# Shaping a minibinder against a Streptomyces YcxB family protein

The target was a YcxB family protein from an unclassified Streptomyces.

Target sequence: MQRLVAWQGEYRTVVSPVGITTSSDHSTLIQKWSVLQGYRETRGHFVLLSRDPNIMCLEVLPKQGLSTADDVDRLRALLDRHSNRV

Starting binder: SEEEERREILERFKELIDEGRVKESELENKTIEELKELYIKVLGEARFEEVREELEDYYKENYGGKKKVDDENLKKLIAAHLGDGSEIIVNN

Modelled complex:
Amino acid sequence: MQRLVAWQGEYRTVVSPVGITTSSDHSTLIQKWSVLQGYRETRGHFVLLSRDPNIMCLEVLPKQGLSTADDVDRLRALLDRHSNRV
Amino acid sequence: SEEEERREILERFKELIDEGRVKESELENKTIEELKELYIKVLGEARFEEVREELEDYYKENYGGKKKVDDENLKKLIAAHLGDGSEIIVNN
């Protein structure tokens, strides 16, 4: 299987030294590293956790959204550099 | 070819069968399109459950189990990045 079924509502997320930027057709949200409590990792996702106890989580980033296994390792390294595994 | 495409789809199911998420018998007598639809459904359910469990564990550890996962909101967050046109970019 080469691809999953396409959906409407495309999201583009950039994770960088300045933070996490999520863009859609309707909005752009920039979240600085200071809003993250940390992250958890599952088989298929990175789960980004908020310092705000009223927020369920900030993002759930699928590993399948990354091009290569090297990109998964790079994302993990960036998360480790700017936050903590909690 | 259709034979190759079918073989590739069935190969992808092996992990889910090993995880107990689907039975090999449930794959019988299905078209390629039905197999693709079933794969997405079973995989999506499994990955939702994994994230949900991790969040519950985190909440137990950090909020004494007083905080609950909002299943509908979690489904939306997971779905937000499932489309072919969605992407995640890592800039070091």
């Amino acid at each position: 299987m080469q691809r999953l079924v396409a959906w409407q509502g495309e999201y583009r997320t950039v994770v960088s030294p300045v933070g996490i930027t999520t863009s859609s057709d309707h909005s752009t949200l920039i979240q600085k590293w200071s809003v993250l409590q940390g992250y958890r990792e599952t088989r298929g996702h990175f789960v980004l956790l908020s310092r705000d106890p009223n927020i369920m989580c900030l993002e759930v980033l699928p590993k399948q959204g990354l091009s290569t296994a090297d990109d998964v390792d790079r994302l993990r390294a960036l998360l480790d550099r700017h936050s903590n595994r909690v | 070819s259709e034979e190759e495409e079918r073989r590739e789809i069935l190969e992808r199911f092996k992990e889910l069968i090993d995880e107990g998420r689907v039975k090999e018998s449930e794959l019988e007598n299905k078209t390629i399109e039905e197999l693709k639809e079933l794969y997405i459904k079973v995989l999506g359910e499994a990955r939702f459950e994994e994230v949900r469990e991790e969040l519950e564990d985190y909440y137990k550890e950090n909020y004494g189990g007083k905080k609950k996962v909002d299943d509908e909101n979690l489904k939306k967050l997971i779905a937000a990045h499932l489309g072919d046109g969605s992407e995640i970019i890592v800039n070091n």

All structures, and each verdict on whether binding rose, fell or held, were computed rather than measured.

## The helices and the terminal strand

The first mutation was L77→F, in binder helix 3, where leucine grazed target M56, C57 and V60. With this change, binding was likely to be comparable. Phenylalanine lay along target C57 through V60, but the added contact brought no clear benefit. The starting binder remained the template, the design on which the next mutant was built.

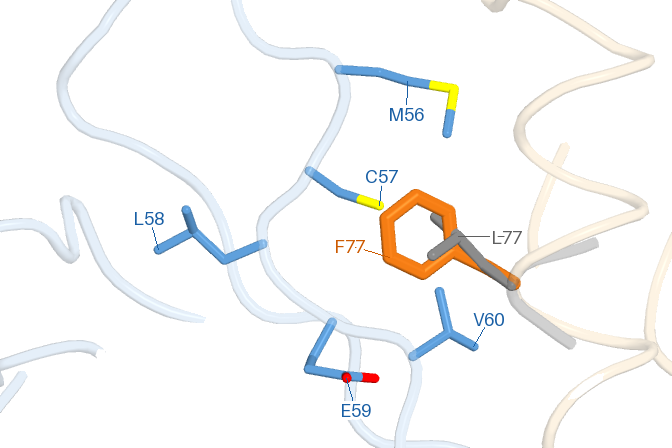
L77→F beside target M56 through V60, with the old side chain gray, the new one orange and target residues blue. Dashes in these pictures mark polar contacts in a single prediction; a bond that most other predictions lack is treated as absent in the text.

D57→S + L74→R changed an aspartate in binder helix 2 that skimmed target R40 and a helix 3 leucine that rested on target M56. The mutant's predicted affinity decreased sharply. Arginine found no lasting partner, so lost hydrophobic contact was a plausible cause, although neither mutation was tested alone.

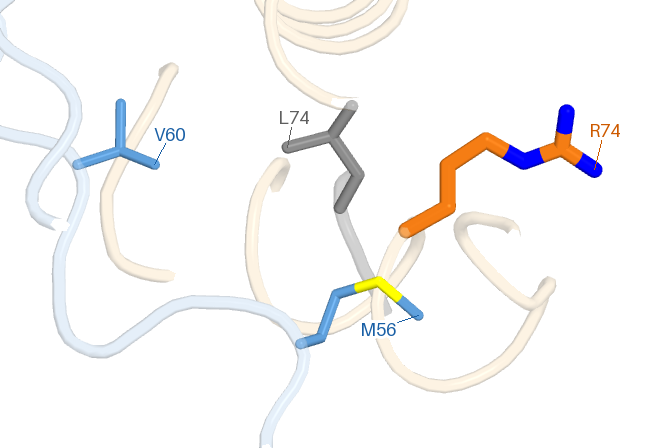
L74→R near target M56 and V60.

I88→L + V90→K altered the binder's terminal strand. Isoleucine had nestled against target L61, P62, G65 and L66, and valine against target R74 and L75. According to the prediction, the pair made the binder no better or worse at holding the target. The binder shifted, losing strand hydrogen bonds and steady contact at both positions. New bonds from helix 3 to target E10 and E59 may have compensated. The template stayed.

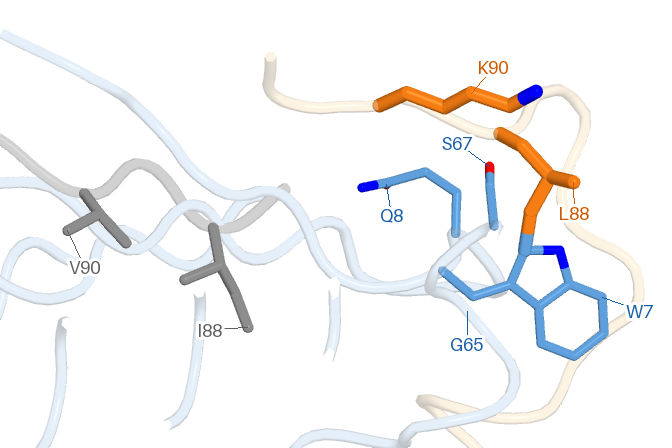
I88→L + V90→K near target W7, Q8, G65 and S67, with the old binder overlaid on the new pose.

V51→N + H81→N replaced a helix 2 valine touching target H45, V47 and V60, and a helix 3 histidine touching target Y11 and P62. With both made, binding was likely to be far poorer. The binder could not be placed reliably, leaving its contacts unknown. Polar asparagine may have suited these largely nonpolar surfaces badly at either site.

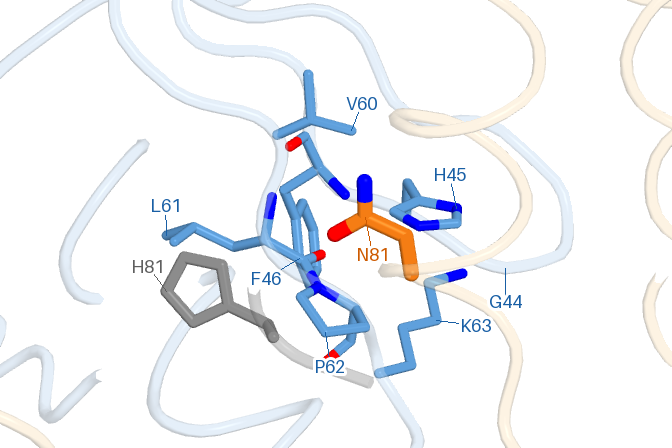
H81→N near target H45, V60 and P62, with the mutant overlaid on the earlier pose.

V90→E changed only the strand valine that met target R74 and L75. The mutant was expected to keep the template's affinity, and was not adopted. Glutamate still leaned on target R74, but the binder moved. Fresh helix 2 contacts with target W7 and P62 perhaps offset the hydrogen bonds lost at target Y11.

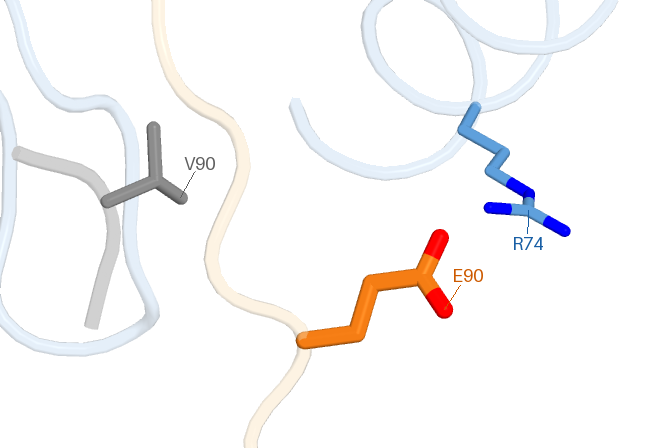
V90→E beside target R74, with the old binder overlaid on the new pose.

Y63→K + D84→E replaced a helix 2 tyrosine lying against target P53 and a loop aspartate salt-bridged to target R3. Modelled affinity was maintained. Neither new residue held a steady contact, suggesting that both original interactions were dispensable. The template was unchanged.

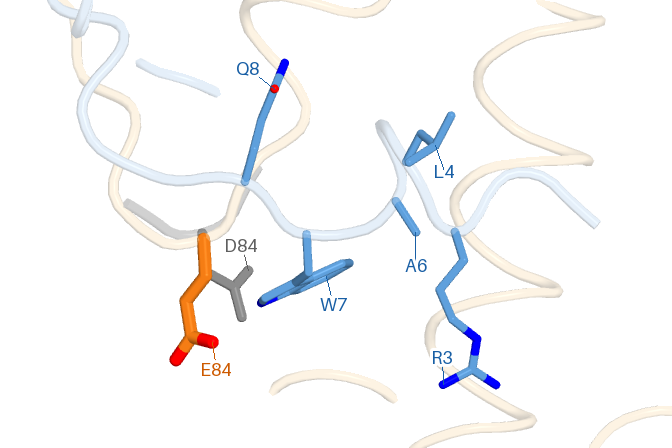
D84→E near target R3, L4 and W7.

## Around target R40 to H45, and beside M56

E8→T + R47→T removed a helix 1 glutamate that brushed target M1 and a helix 2 arginine that touched target H45, close to target R43. According to the prediction, the pair made the binder better at holding the target, and it became the template. Binder T8 made no stable contact, while T47 still met target H45 and binder E50 gained hydrogen bonds to target T42 and the R43 backbone. Relief of repulsion between the arginines was a reasonable explanation, though the mutations were not separated.

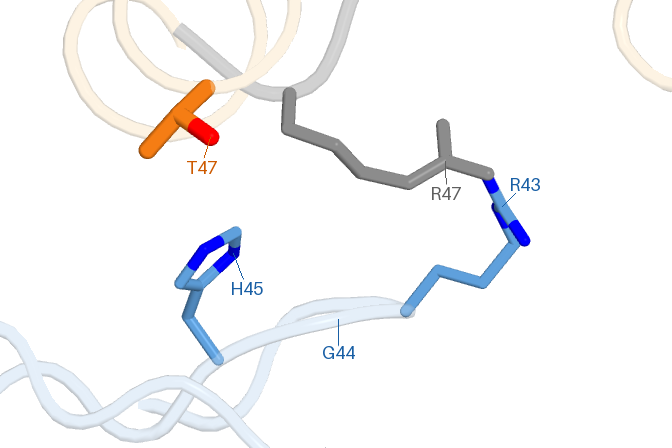
R47→T beside target R43, G44 and H45.

L74→F + S86→T enlarged the binder leucine on target M56 and a strand serine in slight contact with target G9 and Y11. With these changes, binding was likely to be poorer. Phenylalanine reached target M56 and V60, and threonine met target Y11. However, binder V51 left target V60, binder L55 left target V47, and binder E19 lost its salt bridge to target R43. The extra bulk may have unsettled neighboring contacts.

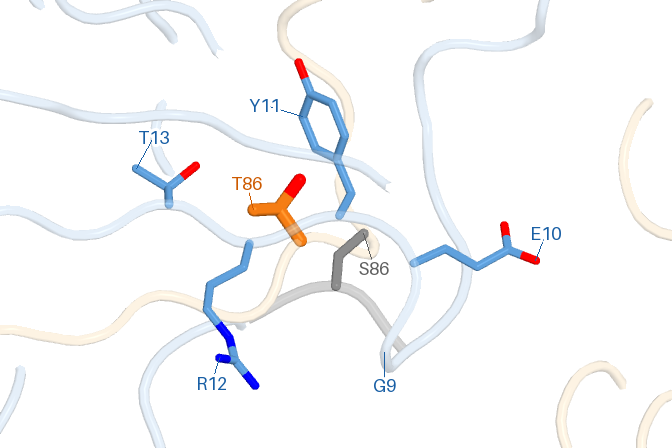
S86→T alongside target G9 through T13.

E54→R + K76→W changed a helix 2 glutamate that touched target T42 and formed a salt bridge with target R40, plus a helix 3 lysine with no regular partner. The mutant was expected to lose much affinity. Tryptophan reached target L4 and Q8, but the salt bridge gave way to a backbone hydrogen bond, and binder E50 lost its bonds to target G44 and H45. The charge reversal was a likely culprit.

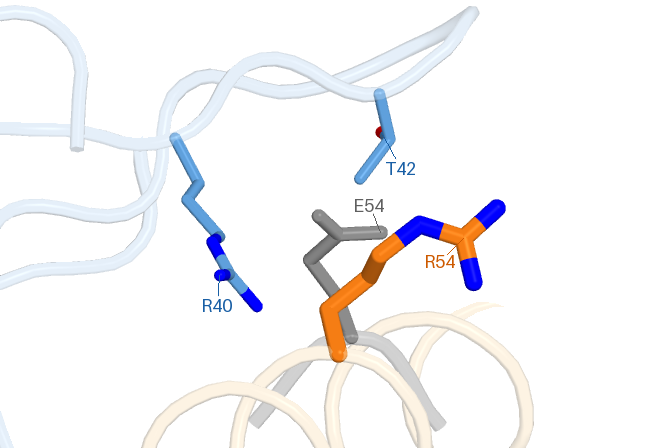
E54→R beside target R40 and T42.

E54→R was next made alone, replacing the same partner of target R40 and T42. Computed affinity decreased steeply, so this mutation sufficed without the tryptophan. Arginine still touched both residues, but the salt bridge and the same bonds from binder E50 were gone. A positive charge facing target R40 probably turned attraction into repulsion.

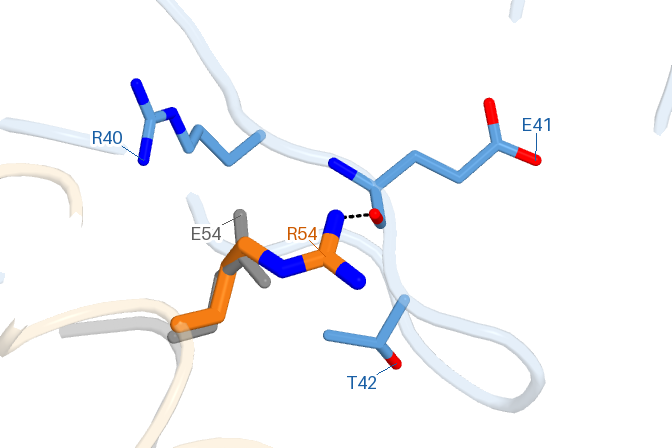
E54→R near target R40, E41 and T42.

E54→D + Y59→F shortened that acidic partner of target R40 and removed the hydroxyl from a helix 2 tyrosine, which had touched target M56 and hydrogen-bonded to its backbone. The prediction had the binder holding the target better, and both mutations entered the template. Aspartate preserved the salt bridge, and phenylalanine stayed against target M56 without the hydrogen bond. The contacts did not explain the gain, and neither mutation could be credited alone.

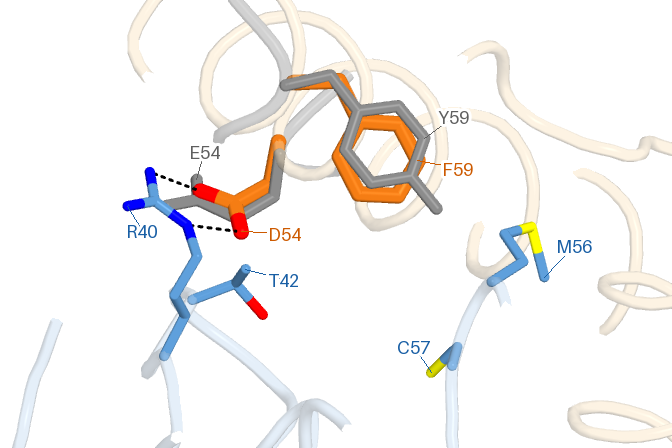
E54→D + Y59→F with target R40, T42, M56 and C57.

## The surface around target V60 and P62, and its flanks

I78→L rearranged the branching of a helix 3 side chain that sat on target V60. With this swap, binding was likely to be comparable. Leucine covered the same residue while nearby contacts were traded, suggesting that either aliphatic shape fitted. The template kept isoleucine.

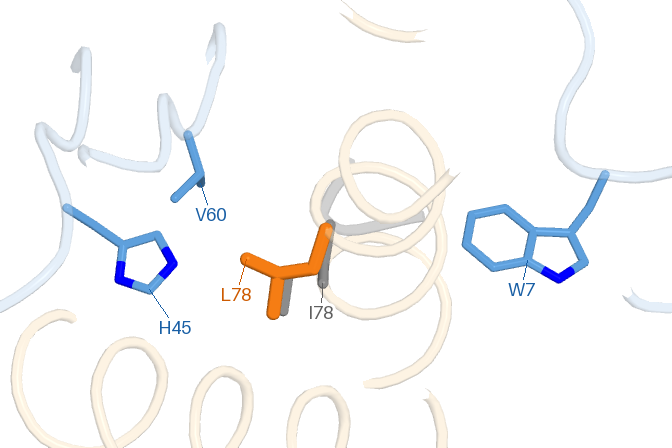
I78→L near target W7, H45 and V60.

A79→Y + V90→Y replaced a helix 3 alanine, whose backbone bonded to that of target G9, and the strand valine on target R74 and L75. The mutant was predicted to lose affinity. Binder Y79 had no persistent contact, while Y90 hydrogen-bonded to target D71 but gave up the valine's backbone bond to target R74. Either large ring could have disturbed the backbone fit.

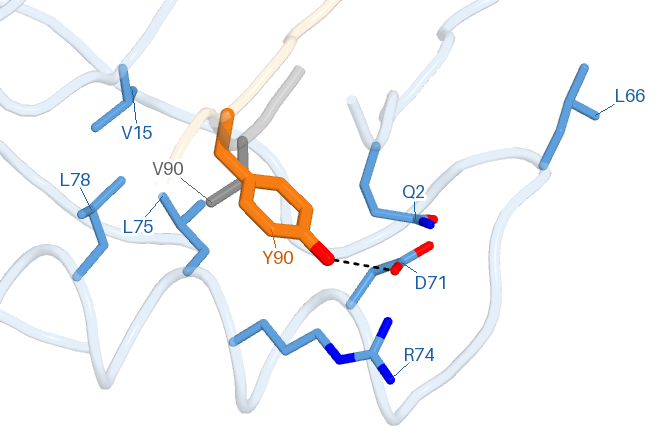
V90→Y among target Q2, D71, R74 and L75.

E50→R reversed the charge of the helix 2 glutamate that hydrogen-bonded to target T42, H45 and the backbone of R43 and G44. Predicted affinity decreased. Arginine made no steady contact, presumably because it could not accept hydrogen bonds from this target loop as the carboxylate had.

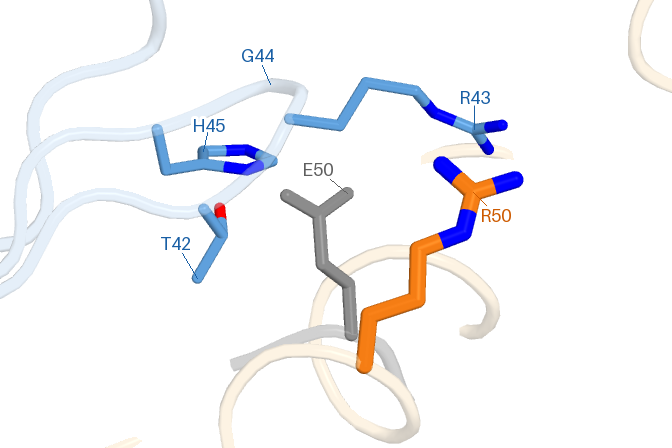
E50→R beside target T42 through H45.

H81→F replaced the helix 3 histidine, which in this template touched target P62 and hydrogen-bonded to target T13 and the V60 backbone. According to the prediction, it made the binder much worse at holding the target. Phenylalanine contacted target T13, V60, L61 and P62, but its ring lacked histidine's hydrogen-bonding nitrogens. Together with the earlier asparagine double mutant, this hinted that the site needed both a ring and polarity.

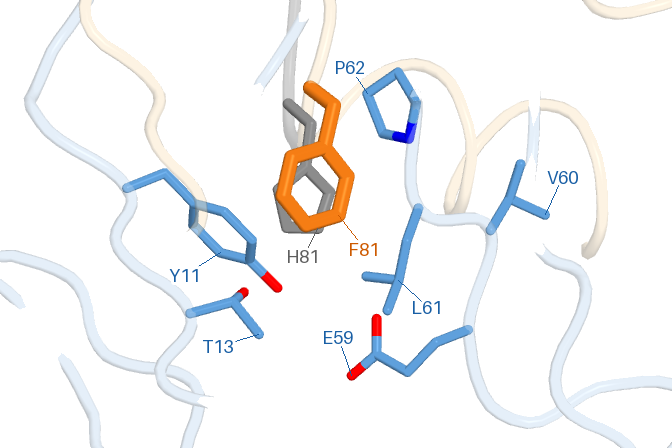
H81→F among target T13, V60, L61 and P62.

G44→D + V90→F changed a helix 2 glycine without stable target contact and, again, the valine on target R74 and L75. With both made, binding was likely to be far poorer. Aspartate found no partner, while phenylalanine spread onto target V15, L66 and D71, and binder E87 lost its salt bridge to target R12. The ring may have strained the strand, or losing glycine may have disturbed the binder's fold.

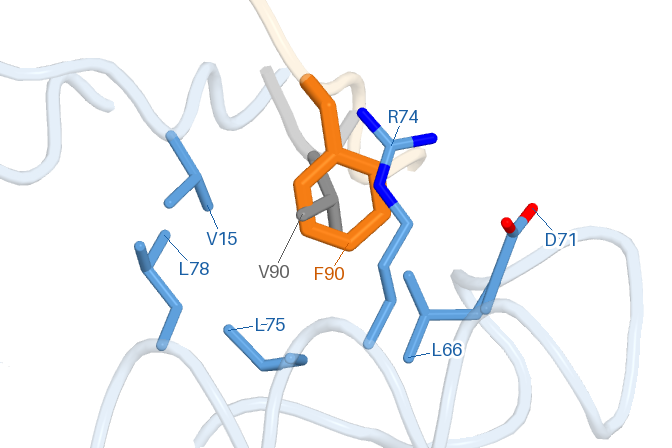
V90→F among target V15, L66, D71, R74 and L75.

T47→W put a large ring in place of the helix 2 threonine touching target H45. The mutant was expected to gain affinity, and became the template. Tryptophan stretched from target H45 to P62 and Q64, and binder Y39 gained a hydrogen bond to target Q64. The indole probably helped by covering more surface without restoring a positive charge near target R43.

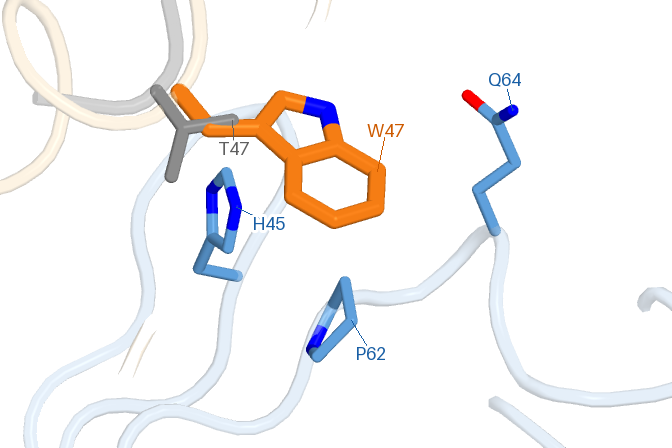
T47→W beside target H45, P62 and Q64.

I89→V trimmed a strand residue that lay against target R12 and V14 and paired with the backbone of target T13 and V15. Computed affinity was maintained. Valine lost the side-chain contacts but kept the pairing, which suggested that the backbone mattered more here. The mutation was not carried forward.

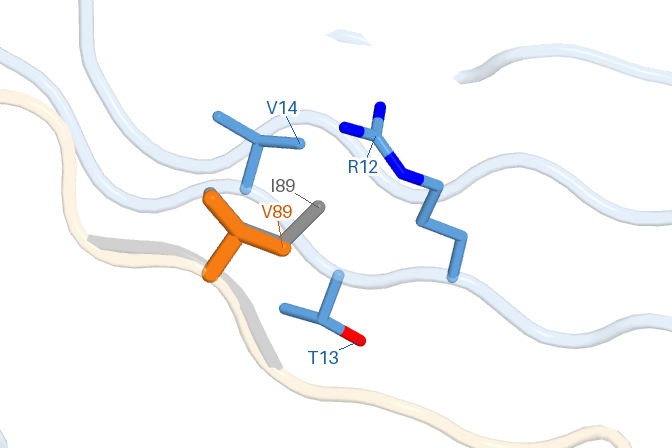
I89→V alongside target R12, T13 and V14.

## The whole interface

The best design carried E8→T + R47→W + E54→D + Y59→F and was predicted to bind far better than the starting binder.

Final binder: SEEEERRTILERFKELIDEGRVKESELENKTIEELKELYIKVLGEAWFEEVREDLEDYFKENYGGKKKVDDENLKKLIAAHLGDGSEIIVNN

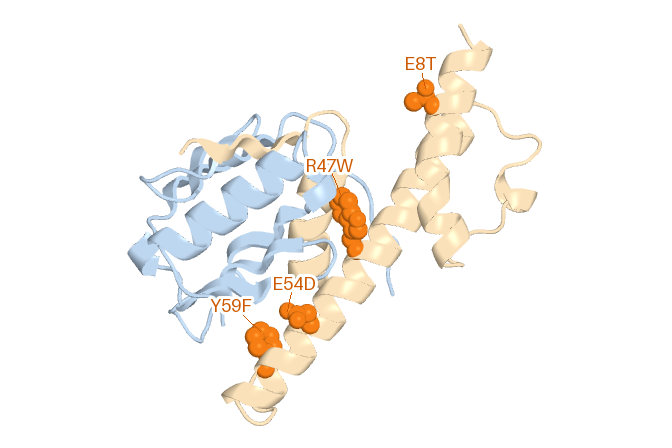
The final complex, with the target pale blue, the binder pale orange and side chains that differ from the start as orange spheres.

The predictions favored acidic residues on binder helix 2: glutamate at 50 for the target's T42 to H45 loop, and an acid at 54 for target R40. Binder position 47 did best with a large, uncharged ring spanning target H45, P62 and Q64. Binder V51, L55 and F59 supplied hydrophobic contact with target V60, V47 and M56, and histidine was preferred at binder position 81. The binder's strand paired with the target backbone from Y11 to V15, and tolerated several substitutions, sometimes by shifting the pose.

The predictions argued against arginine at binder positions 50 and 54, and possibly 47, and against phenylalanine at 81. Double mutants also cast doubt on asparagine at 51 or 81, replacements for leucine at 74 and aromatic rings at 90. Additional contact alone was no guarantee of better predicted binding.